# Sequence changes in a nanobody designed against a Rhodococcus DUF3052 protein

The target is a DUF3052 domain-containing protein from Rhodococcus.

Target sequence: MTDRQRPAPATGNRLGVHSDMLIAEFGYREDVDHELRGDIRELGGTTVTGDDLDGLADAALLWWRQPDGDLTDELLDAQTLLGPDGYVWLLTPKTGHDGFVDPSVIAEAAETAGMTLTATLDRPDWLGVRLSPPRHRA

Starting nanobody, numbered sequentially along the chain: QVQLVESGGGLVQAGGSLRLSCAASGSISSILLMGWYRQAPGKQRDFLAVIYSSGGTDYADSVKGRFTISRDNAKNTAYLQMNSLKVEDTAVYYCAAIIAGPGFIFYWGQGTQVTVSS

The predicted pose of the binder on its target:
């Protein structure tokens, strides 16, 4: 294991973050994964509160907990802010934390919203799933 | 096409143990997670346990400490070890998986019956 350069943060690379990437963030609270948010910043990504976004984002980061309302609606809302080829990273708490979300709830909401699950990210306290919008919808 | 096939169900006395298996077959690129659920007659399907590709696990409170999920990545198989079984554990047990690639986001197995007698 030889490291001749400081590598980019591994977690941020799995999110697909690149320099100057604009990320709409929803559901931020003090319980989020702050290391992940730091990795995004180190890779040159910028998070903007979704309500403050002017224009479209390259991706959305959605922190969602079981009592936060309707996940399908949140996914649909996040989709409206995405530019071309944009995607959503949905972050949900694991067991042992308030707001745990059953993976079948995630899959059902994604299917209803017309999104495809394309990747997962396993964090100590959070499960991340990457959801891609449909190519074309009527 | 991906299929999930559960096995290992059956009749067991209260206090006993069973081990369920779930094998995934077909066109599998990677299994992002595997999980176990159950449905008793007239009730909704309940989450029991999940194992992530990292090896991390999560459990419903109702089975924590009694049930253990594990996986064998070489066989694309998940297991549910069920100890200290109670009559209220009687249900059809379903395997589930999220598998990366074209097609469905979430796959369900056909289910296997577990009956716990007093």
């Amino acid at each position: 294991m030889t490291d001749r350069q400081r590598p980019a943060p591994a977690t941020g690379n799995r999110l697909g973050v690149h320099s100057d990437m604009l990320i709409a963030e929803f559901g931020y609270r003090e319980d989020v994964d702050h290391e992940l948010r730091g990795d995004i910043r180190e890779l040159g990504g910028t998070t903007v509160t979704g309500d403050d976004l002017d224009g479209l984002a390259d991706a959305a980061l959605l922190w969602w907990r079981q009592p936060d309302g309707d996940l399908t609606d949140e996914l649909l809302d996040a989709q409206t802010l995405l530019g071309p080829d944009g995607y959503v990273w949905l972050l949900t708490p694991k067991t042992g934390h308030d707001g745990f979300v059953d993976p079948s709830v995630i899959a059902e909401a994604a299917e209803t919203a017309g999104m495809t699950l394309t990747a997962t990210l396993d964090r100590p306290d959070w499960l991340g799933v990457r959801l891609s919008p449909p190519r074309h919808r009527a | 096409q991906v299929q999930l096939v559960e096995s290992g169900g059956g009749l067991v006395q209260a206090g006993g143990s069973l081990r369920l298996s779930c094998a995934a077959s077909g066109s599998i690129s990677s299994i992002l997670l595997m999980g176990w659920y159950r449905q008793a007659p007239g009730k909704q399907r309940d989450f029991l346990a999940v194992i992530y590709s990292s090896g991390g696990t999560d459990y419903a409170d109702s089975v924590k400490g009694r049930f253990t999920i594990s996986r064998d990545n070489a066989k694309n198989t998940a297991y549910l070890q069920m100890n200290s079984l109670k009559v209220e554990d009687t249900a059809v047990y379903y395997c589930a998986a999220i598998i990366a690639g074209p097609g469905f986001i979430f796959y369900w197995g056909q289910g296997t019956q577990v009956t716990v007698s007093s």

All structures and binding outcomes described here are computed predictions, not measurements.

## 1. L32F, Y52T and Y59G

As a result of L32F, Y52T and Y59G, predicted affinity is neither gained nor lost. In CDR1, F32 extends its packing from target A119 and T120 to L117 and T118. In CDR2, the small T52 gives up tyrosine's packing against target K94, D122 and L127, while the G59 backbone hydrogen-bonds to target T95. Binder W108 also leaves target S104. Gains and losses may cancel, and the starting design remains the current lead.

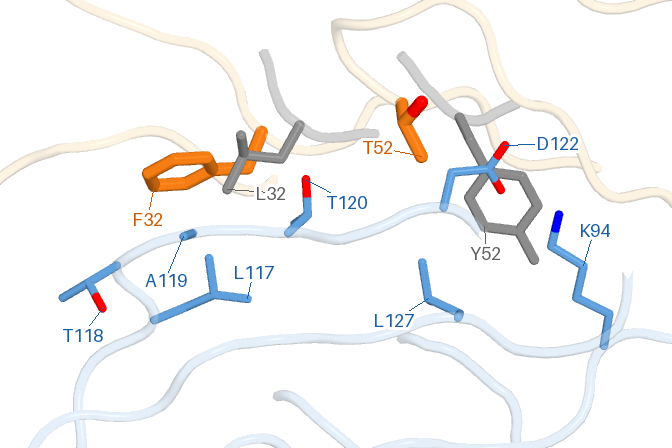
L32F and Y52T beside target K94, L117 to T120, D122 and L127, with old side chains gray, new ones orange and target residues blue. These views use one predicted model apiece and draw its polar contacts as dashes; the discussion ignores those that don't recur across predictions.

## 2. F106Y

If F106Y is made, binding is likely to be poorer than for the current lead. Either ring at this CDR3 position rests on S104 and A107 of a target helix, so the contacts do not explain the loss. The change is dropped.

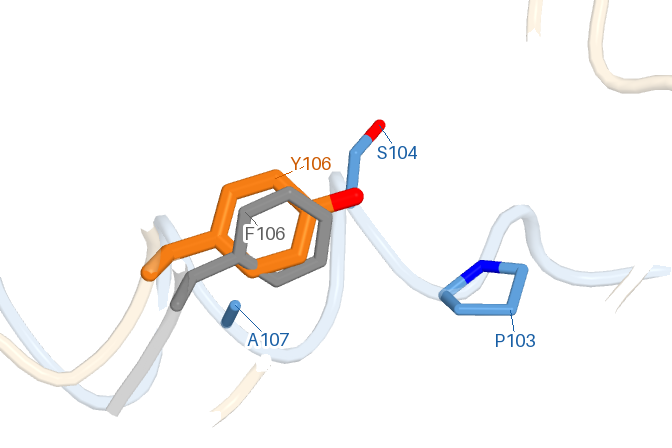
F106Y beside target P103, S104 and A107.

## 3. L32Y, D58A and F106L

Predicted binding strength for the L32Y, D58A and F106L variant is far lower than for the current lead. The original residues meet target A119 and T120, K94 and T95, and S104 and A107, respectively, but the variant cannot be placed reliably. With all three CDRs altered together, no single change can be blamed.

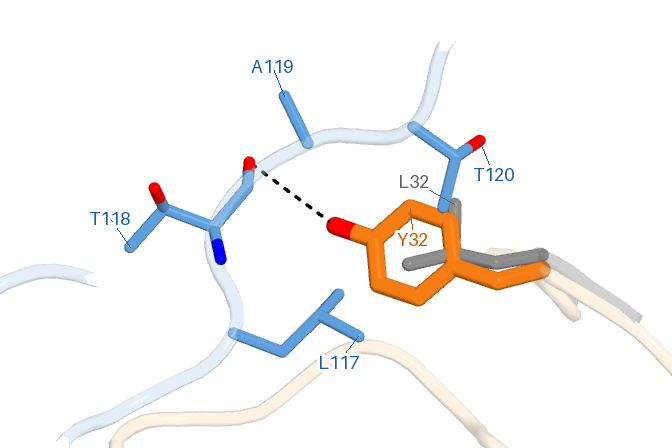
L32Y beside target L117, T118, A119 and T120.

## 4. Y52W

As a result of Y52W, much predicted affinity is lost. Tryptophan keeps this CDR2 position against target K94, D122 and L127 and also reaches T120, so missing contacts are not the explanation. The larger ring may fit awkwardly, or the tyrosine hydroxyl may suit the charged surroundings better. Y52 stays.

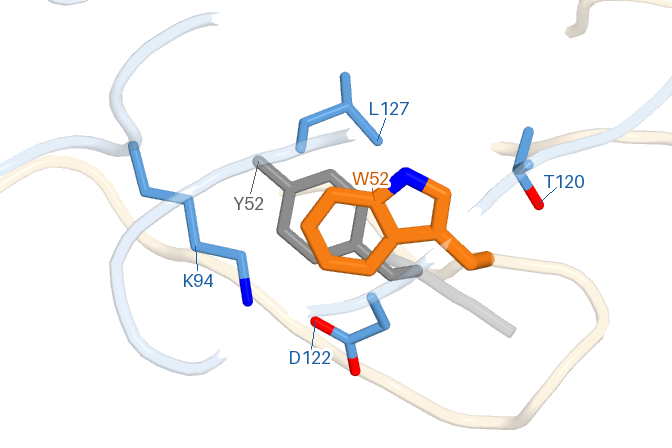
Y52W among target K94, T120, D122 and L127.

## 5. D58N

If D58N is made, binding is expected to be poorer. In CDR2, asparagine still lies against target loop residues K94 and T95, but lacks aspartate's hydrogen bonds to the T95 side chain and backbone. It also removes a negative charge beside the lysine. Since size hardly changes, the loss probably lies in these polar interactions, and D58 is retained.

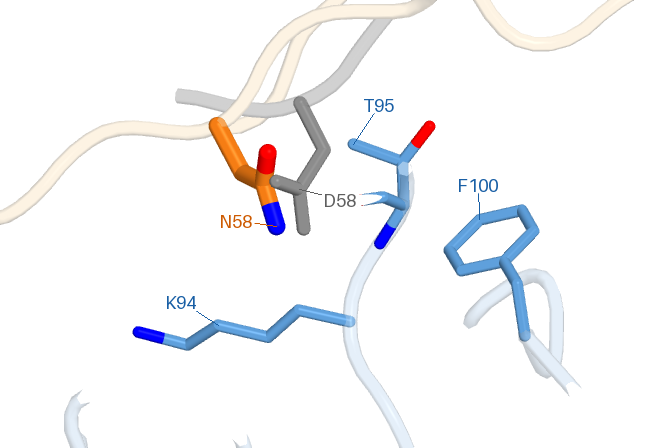
D58N beside target K94, T95 and F100.

## 6. L32Y, Y52F and D58A

Modelled binding strength for the L32Y, Y52F and D58A variant is far below that of the current lead. The changes enlarge the residue over target A119 and T120, remove a hydroxyl near target D122, and delete the carboxylate bonded to target T95. No dependable binding orientation emerges, and the variant is discarded. Step 3 shares L32Y and D58A, and step 5 casts suspicion on the latter, although neither is tested alone.

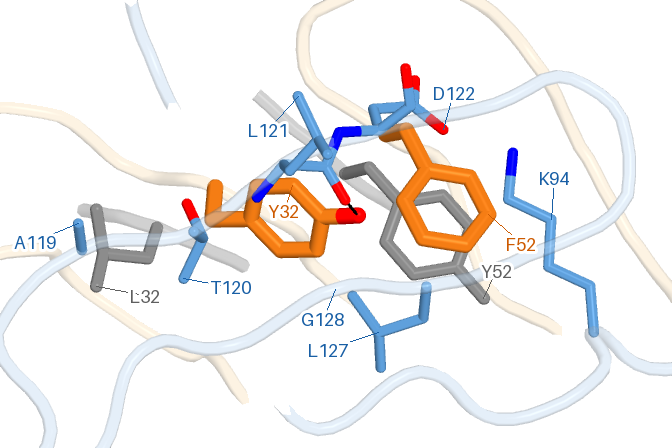
L32Y and Y52F near target K94, A119, T120, D122 and L127.

## 7. L32Y, T57V and I105L

With L32Y, T57V and I105L, computed affinity is neither gained nor lost. Binder Y32 adds packing on target L117 and a hydrogen bond to the T118 backbone, while positions 57 in CDR2 and 105 in CDR3 make no lasting contact before or after. Binder D58 loses its hydrogen bonds to target T95, perhaps offsetting the gain. The current lead stands, but tolerance of Y32 here points further toward D58A as the liability in steps 3 and 6.

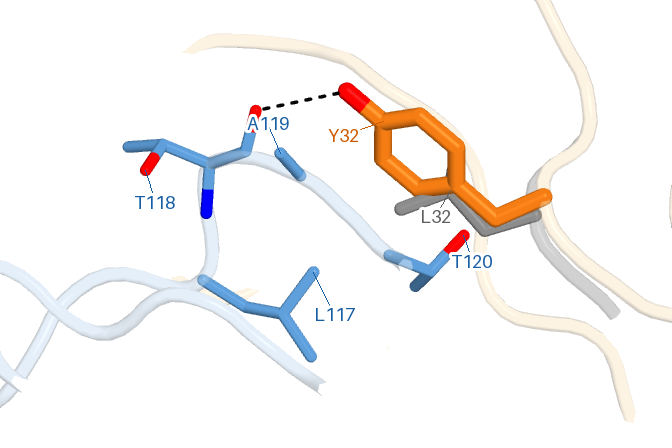
L32Y against target L117, T118, A119 and T120.

## 8. I98M

If I98M is made, binding is likely to be better. Isoleucine at this CDR3 position contacts only target L117, whereas methionine also reaches P103. Further along the loop, binder G101 gains a backbone-to-backbone hydrogen bond with target L117, and binder I105 packs against target E111 and bonds to it through its own backbone. The longer, unbranched side chain plausibly bridges the target's strand and helix, helping CDR3 settle. This variant becomes the current lead.

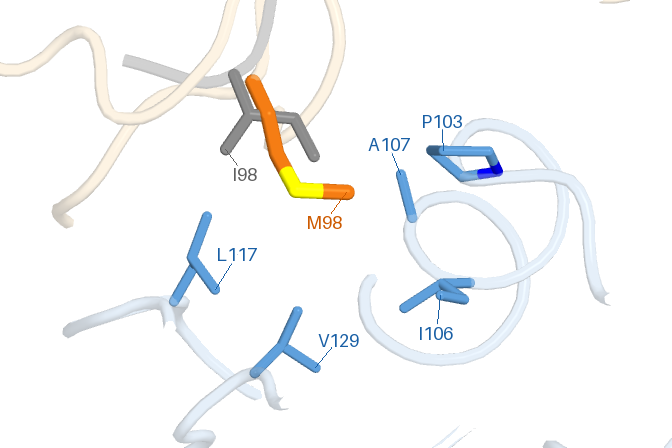
I98M among target P103, I106, A107, L117 and V129.

## 9. G56Y

Predicted binding strength for the G56Y variant is far lower than for the current lead. The CDR2 glycine only grazes target D122, while tyrosine lies against both K94 and D122. However, binder D58 loses its packing on target K94, and binder I105 leaves target A110. The ring may crowd out D58, or the loop may need glycine's backbone freedom. G56 is kept.

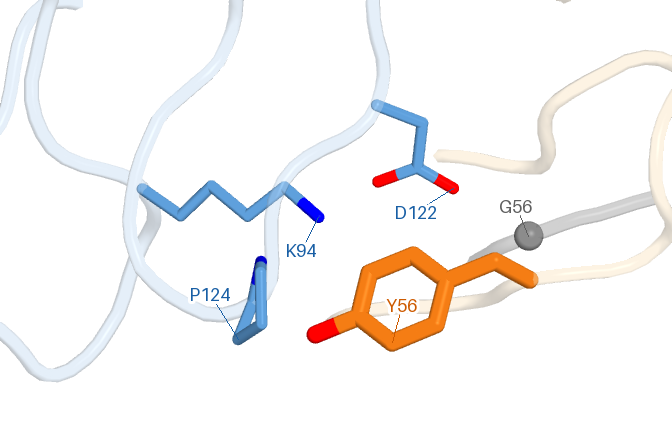
G56Y beside target K94, D122 and P124.

## 10. D58W, P102L and I105N

As a result of D58W, P102L and I105N, predicted affinity is lost. W58 still touches target T95, but without the hydrogen bonds or the K94 contact. In CDR3, L102 loses proline's faint contact with target T116. The polar N105 merely brushes target M115 and L117, where isoleucine lay against A107, A110, E111 and L117. The whole nanobody also shifts, so the cost cannot be assigned to one change, and none is kept.

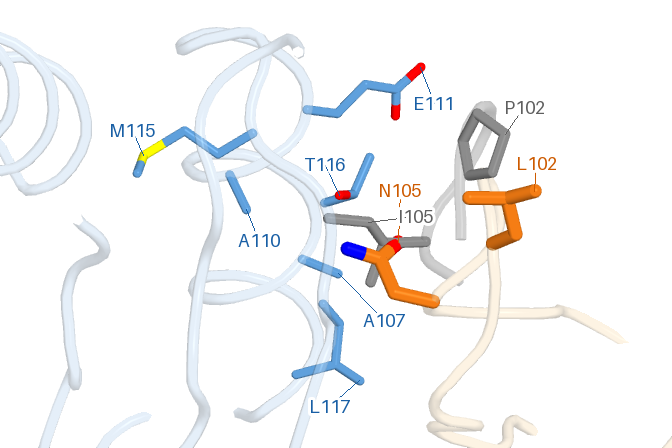
I105N and P102L near target A107, A110, E111 and M115 to L117.

## 11. F106L

If F106L is made, binding is likely to be comparable. Leucine gives up target P103 but keeps S104, A107 and the backbone hydrogen bond to E111. Meanwhile, binder M98 gains contact with target A107, and binder I105 with target T116. An aromatic ring thus appears dispensable here, though the current lead is unchanged.

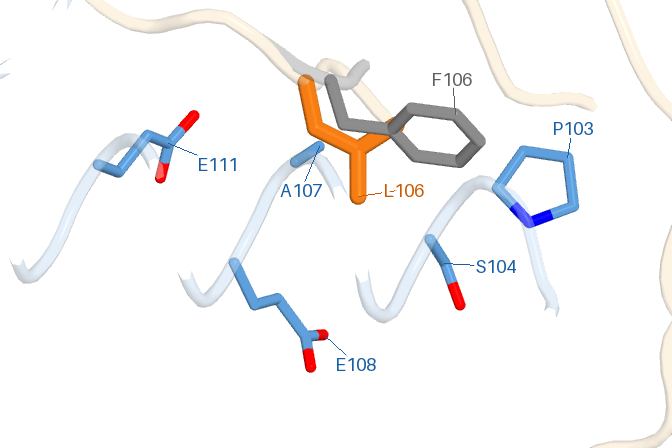
F106L beside target P103, S104, A107, E108 and E111.

## 12. Y59L

Computed binding strength for the Y59L variant seems level with the current lead. This CDR2 position hydrogen-bonds to target T95 through its backbone in both designs, which probably explains why the side chain matters little. The change is not carried forward.

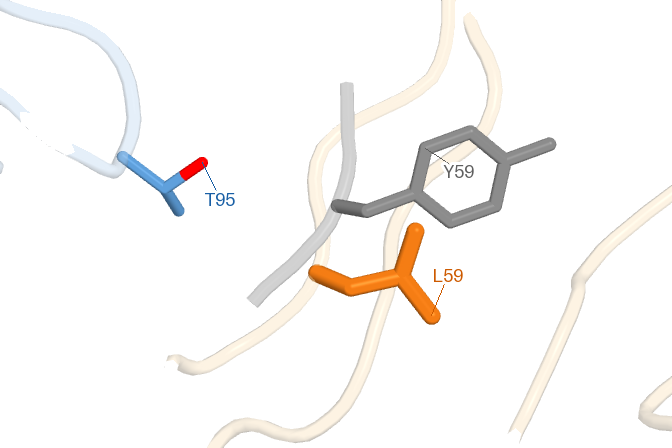
Y59L beside target T95.

## 13. F106V

As a result of F106V, predicted affinity falls sharply. Valine keeps target A107 and the backbone bond to E111 but reaches neither P103 nor S104, and a new contact between binder L33 and target L127 does not compensate. Given that leucine is tolerated, the shorter, beta-branched valine probably covers too little of the helix. The current lead keeps F106.

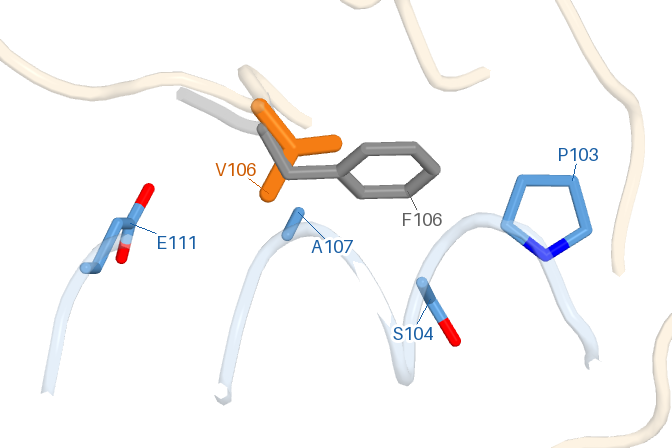
F106V beside target P103, S104, A107 and E111.

## 14. I99V

If I99V is made, binding is expected to be better. Both residues at this CDR3 position only skim target L117, and the new contact lies elsewhere, between binder L33 and target L127. That contact also appears in step 13, so it hardly explains the gain. A smaller side chain may let the loops sit more comfortably. I99V joins I98M in the current lead.

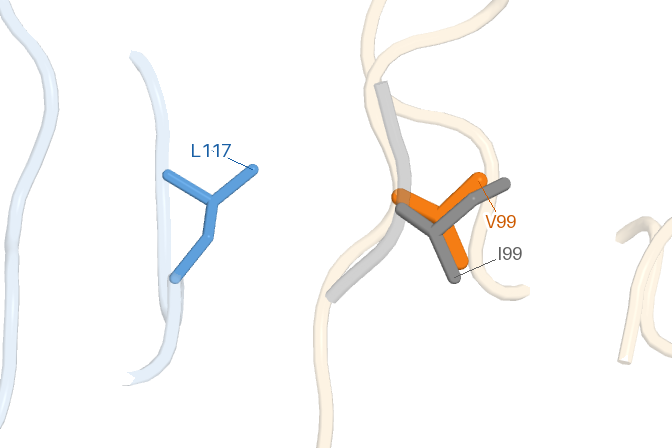
I99V beside target L117.

## 15. F104K, I105G and F106Y

Modelled binding strength for the F104K, I105G and F106Y variant is higher than for the current lead. This stretch of CDR3 lets go of target E111, and K104 and G105 retain only glancing contacts, while Y106 still covers target P103, S104 and A107. Elsewhere, binder L32 gains target T118, binder L33 moves from target L127 to P103, and binder S53 hydrogen-bonds to target T120, although binder Y37 leaves target S104.

A looser CDR3 may let the other loops seat better. Since F106Y alone is unfavorable in step 2, its effect either depends on context or is outweighed here. All three changes enter the current lead.

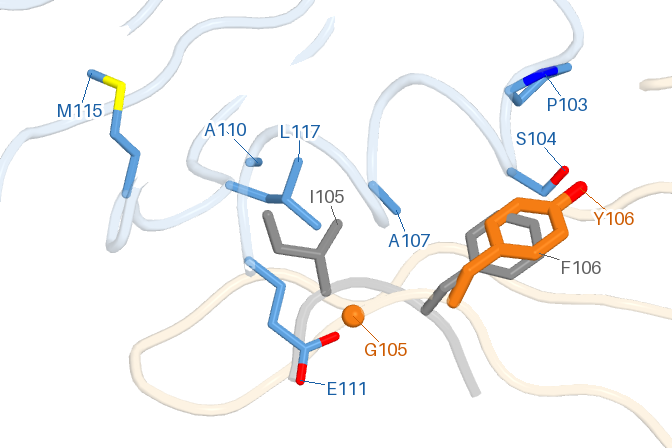
I105G and F106Y near target P103, S104, A107, E111 and L117.

## 16. M98I

As a result of the reversion M98I, much computed affinity is lost. Methionine now lies against target P103, I106, L117 and V129, of which isoleucine reaches only L117. Binder L32 and S53 also lose target T120, and binder L33 loses target P103, despite renewed helix contacts from framework Y37 and F47. Together with step 8, this suggests that methionine's reach into the hydrophobic patch anchors the interface. M98 stays.

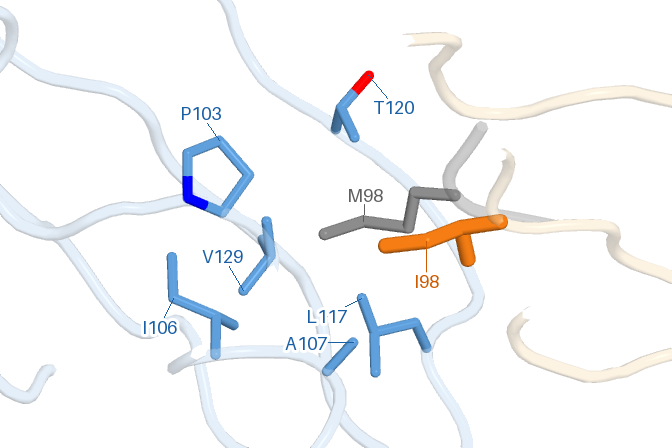
M98I among target P103, I106, A107, L117, T120 and V129.

## 17. L33K

If L33K is made, binding is likely to be far poorer. The CDR1 leucine rests on target P103, whereas the lysine variant has no trustworthy placement from which to read contacts. Burying a charge at this nonpolar site is a plausible cause, and the change is rejected.

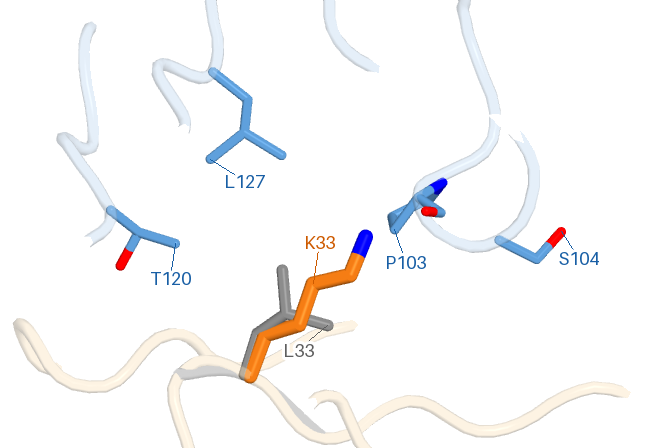
L33K, laid onto the earlier design's pose, near target P103, S104, T120 and L127.

## The final design and the target's preferences

The best design is that of step 15, carrying I98M, I99V, F104K, I105G and F106Y. It is predicted to bind far better than the start, with a confidently modelled interface.

Final sequence: QVQLVESGGGLVQAGGSLRLSCAASGSISSILLMGWYRQAPGKQRDFLAVIYSSGGTDYADSVKGRFTISRDNAKNTAYLQMNSLKVEDTAVYYCAAMVAGPGKGYYWGQGTQVTVSS

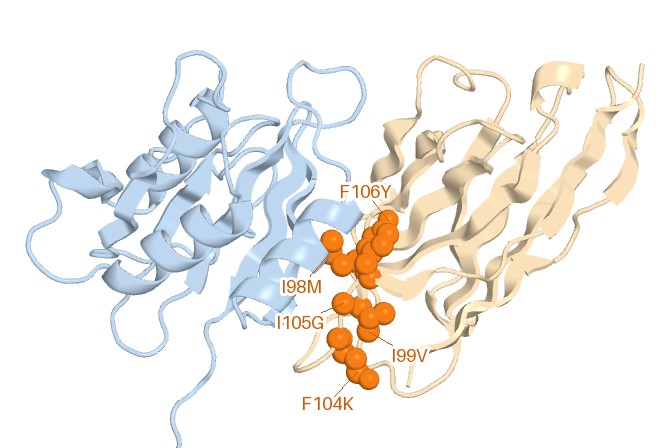
The final complex, with the target pale blue, the binder pale orange and side chains that differ from the start as orange spheres.

The predictions favor a binder that spans the target's helix and neighboring strands with nonpolar side chains. The clearest preference is for a long, flexible methionine at binder position 98, reaching target P103, I106, L117 and V129. Nearby, binder position 33 favors leucine over lysine, and position 106 needs enough bulk to cover target S104 and A107. Phenylalanine and leucine serve comparably there, while tyrosine is supported only in the final combination. Valine is preferred to isoleucine at 99, and large hydrophobic residues are not required at 104 and 105.

Along the target strand, binder L32 covers L117 to T120, and aromatic replacements bring no net gain in the combinations tried. Hydrogen bonds join the binder G101 backbone to target L117, binder S53 and S54 to target T120 and D122, and framework Y37 to target D102, while framework F47 lies against target T95 and F100. Around target K94, the predictions favor tyrosine at binder position 52 and aspartate at 58, which forms a salt bridge with the lysine in the final model despite the like charge of target D122 nearby.

The changes to avoid, on these predictions, are added bulk at binder positions 52 and 56, loss of the acid at 58, lysine at 33, and beta-branched residues that fall short of the target surface at 98 and 106.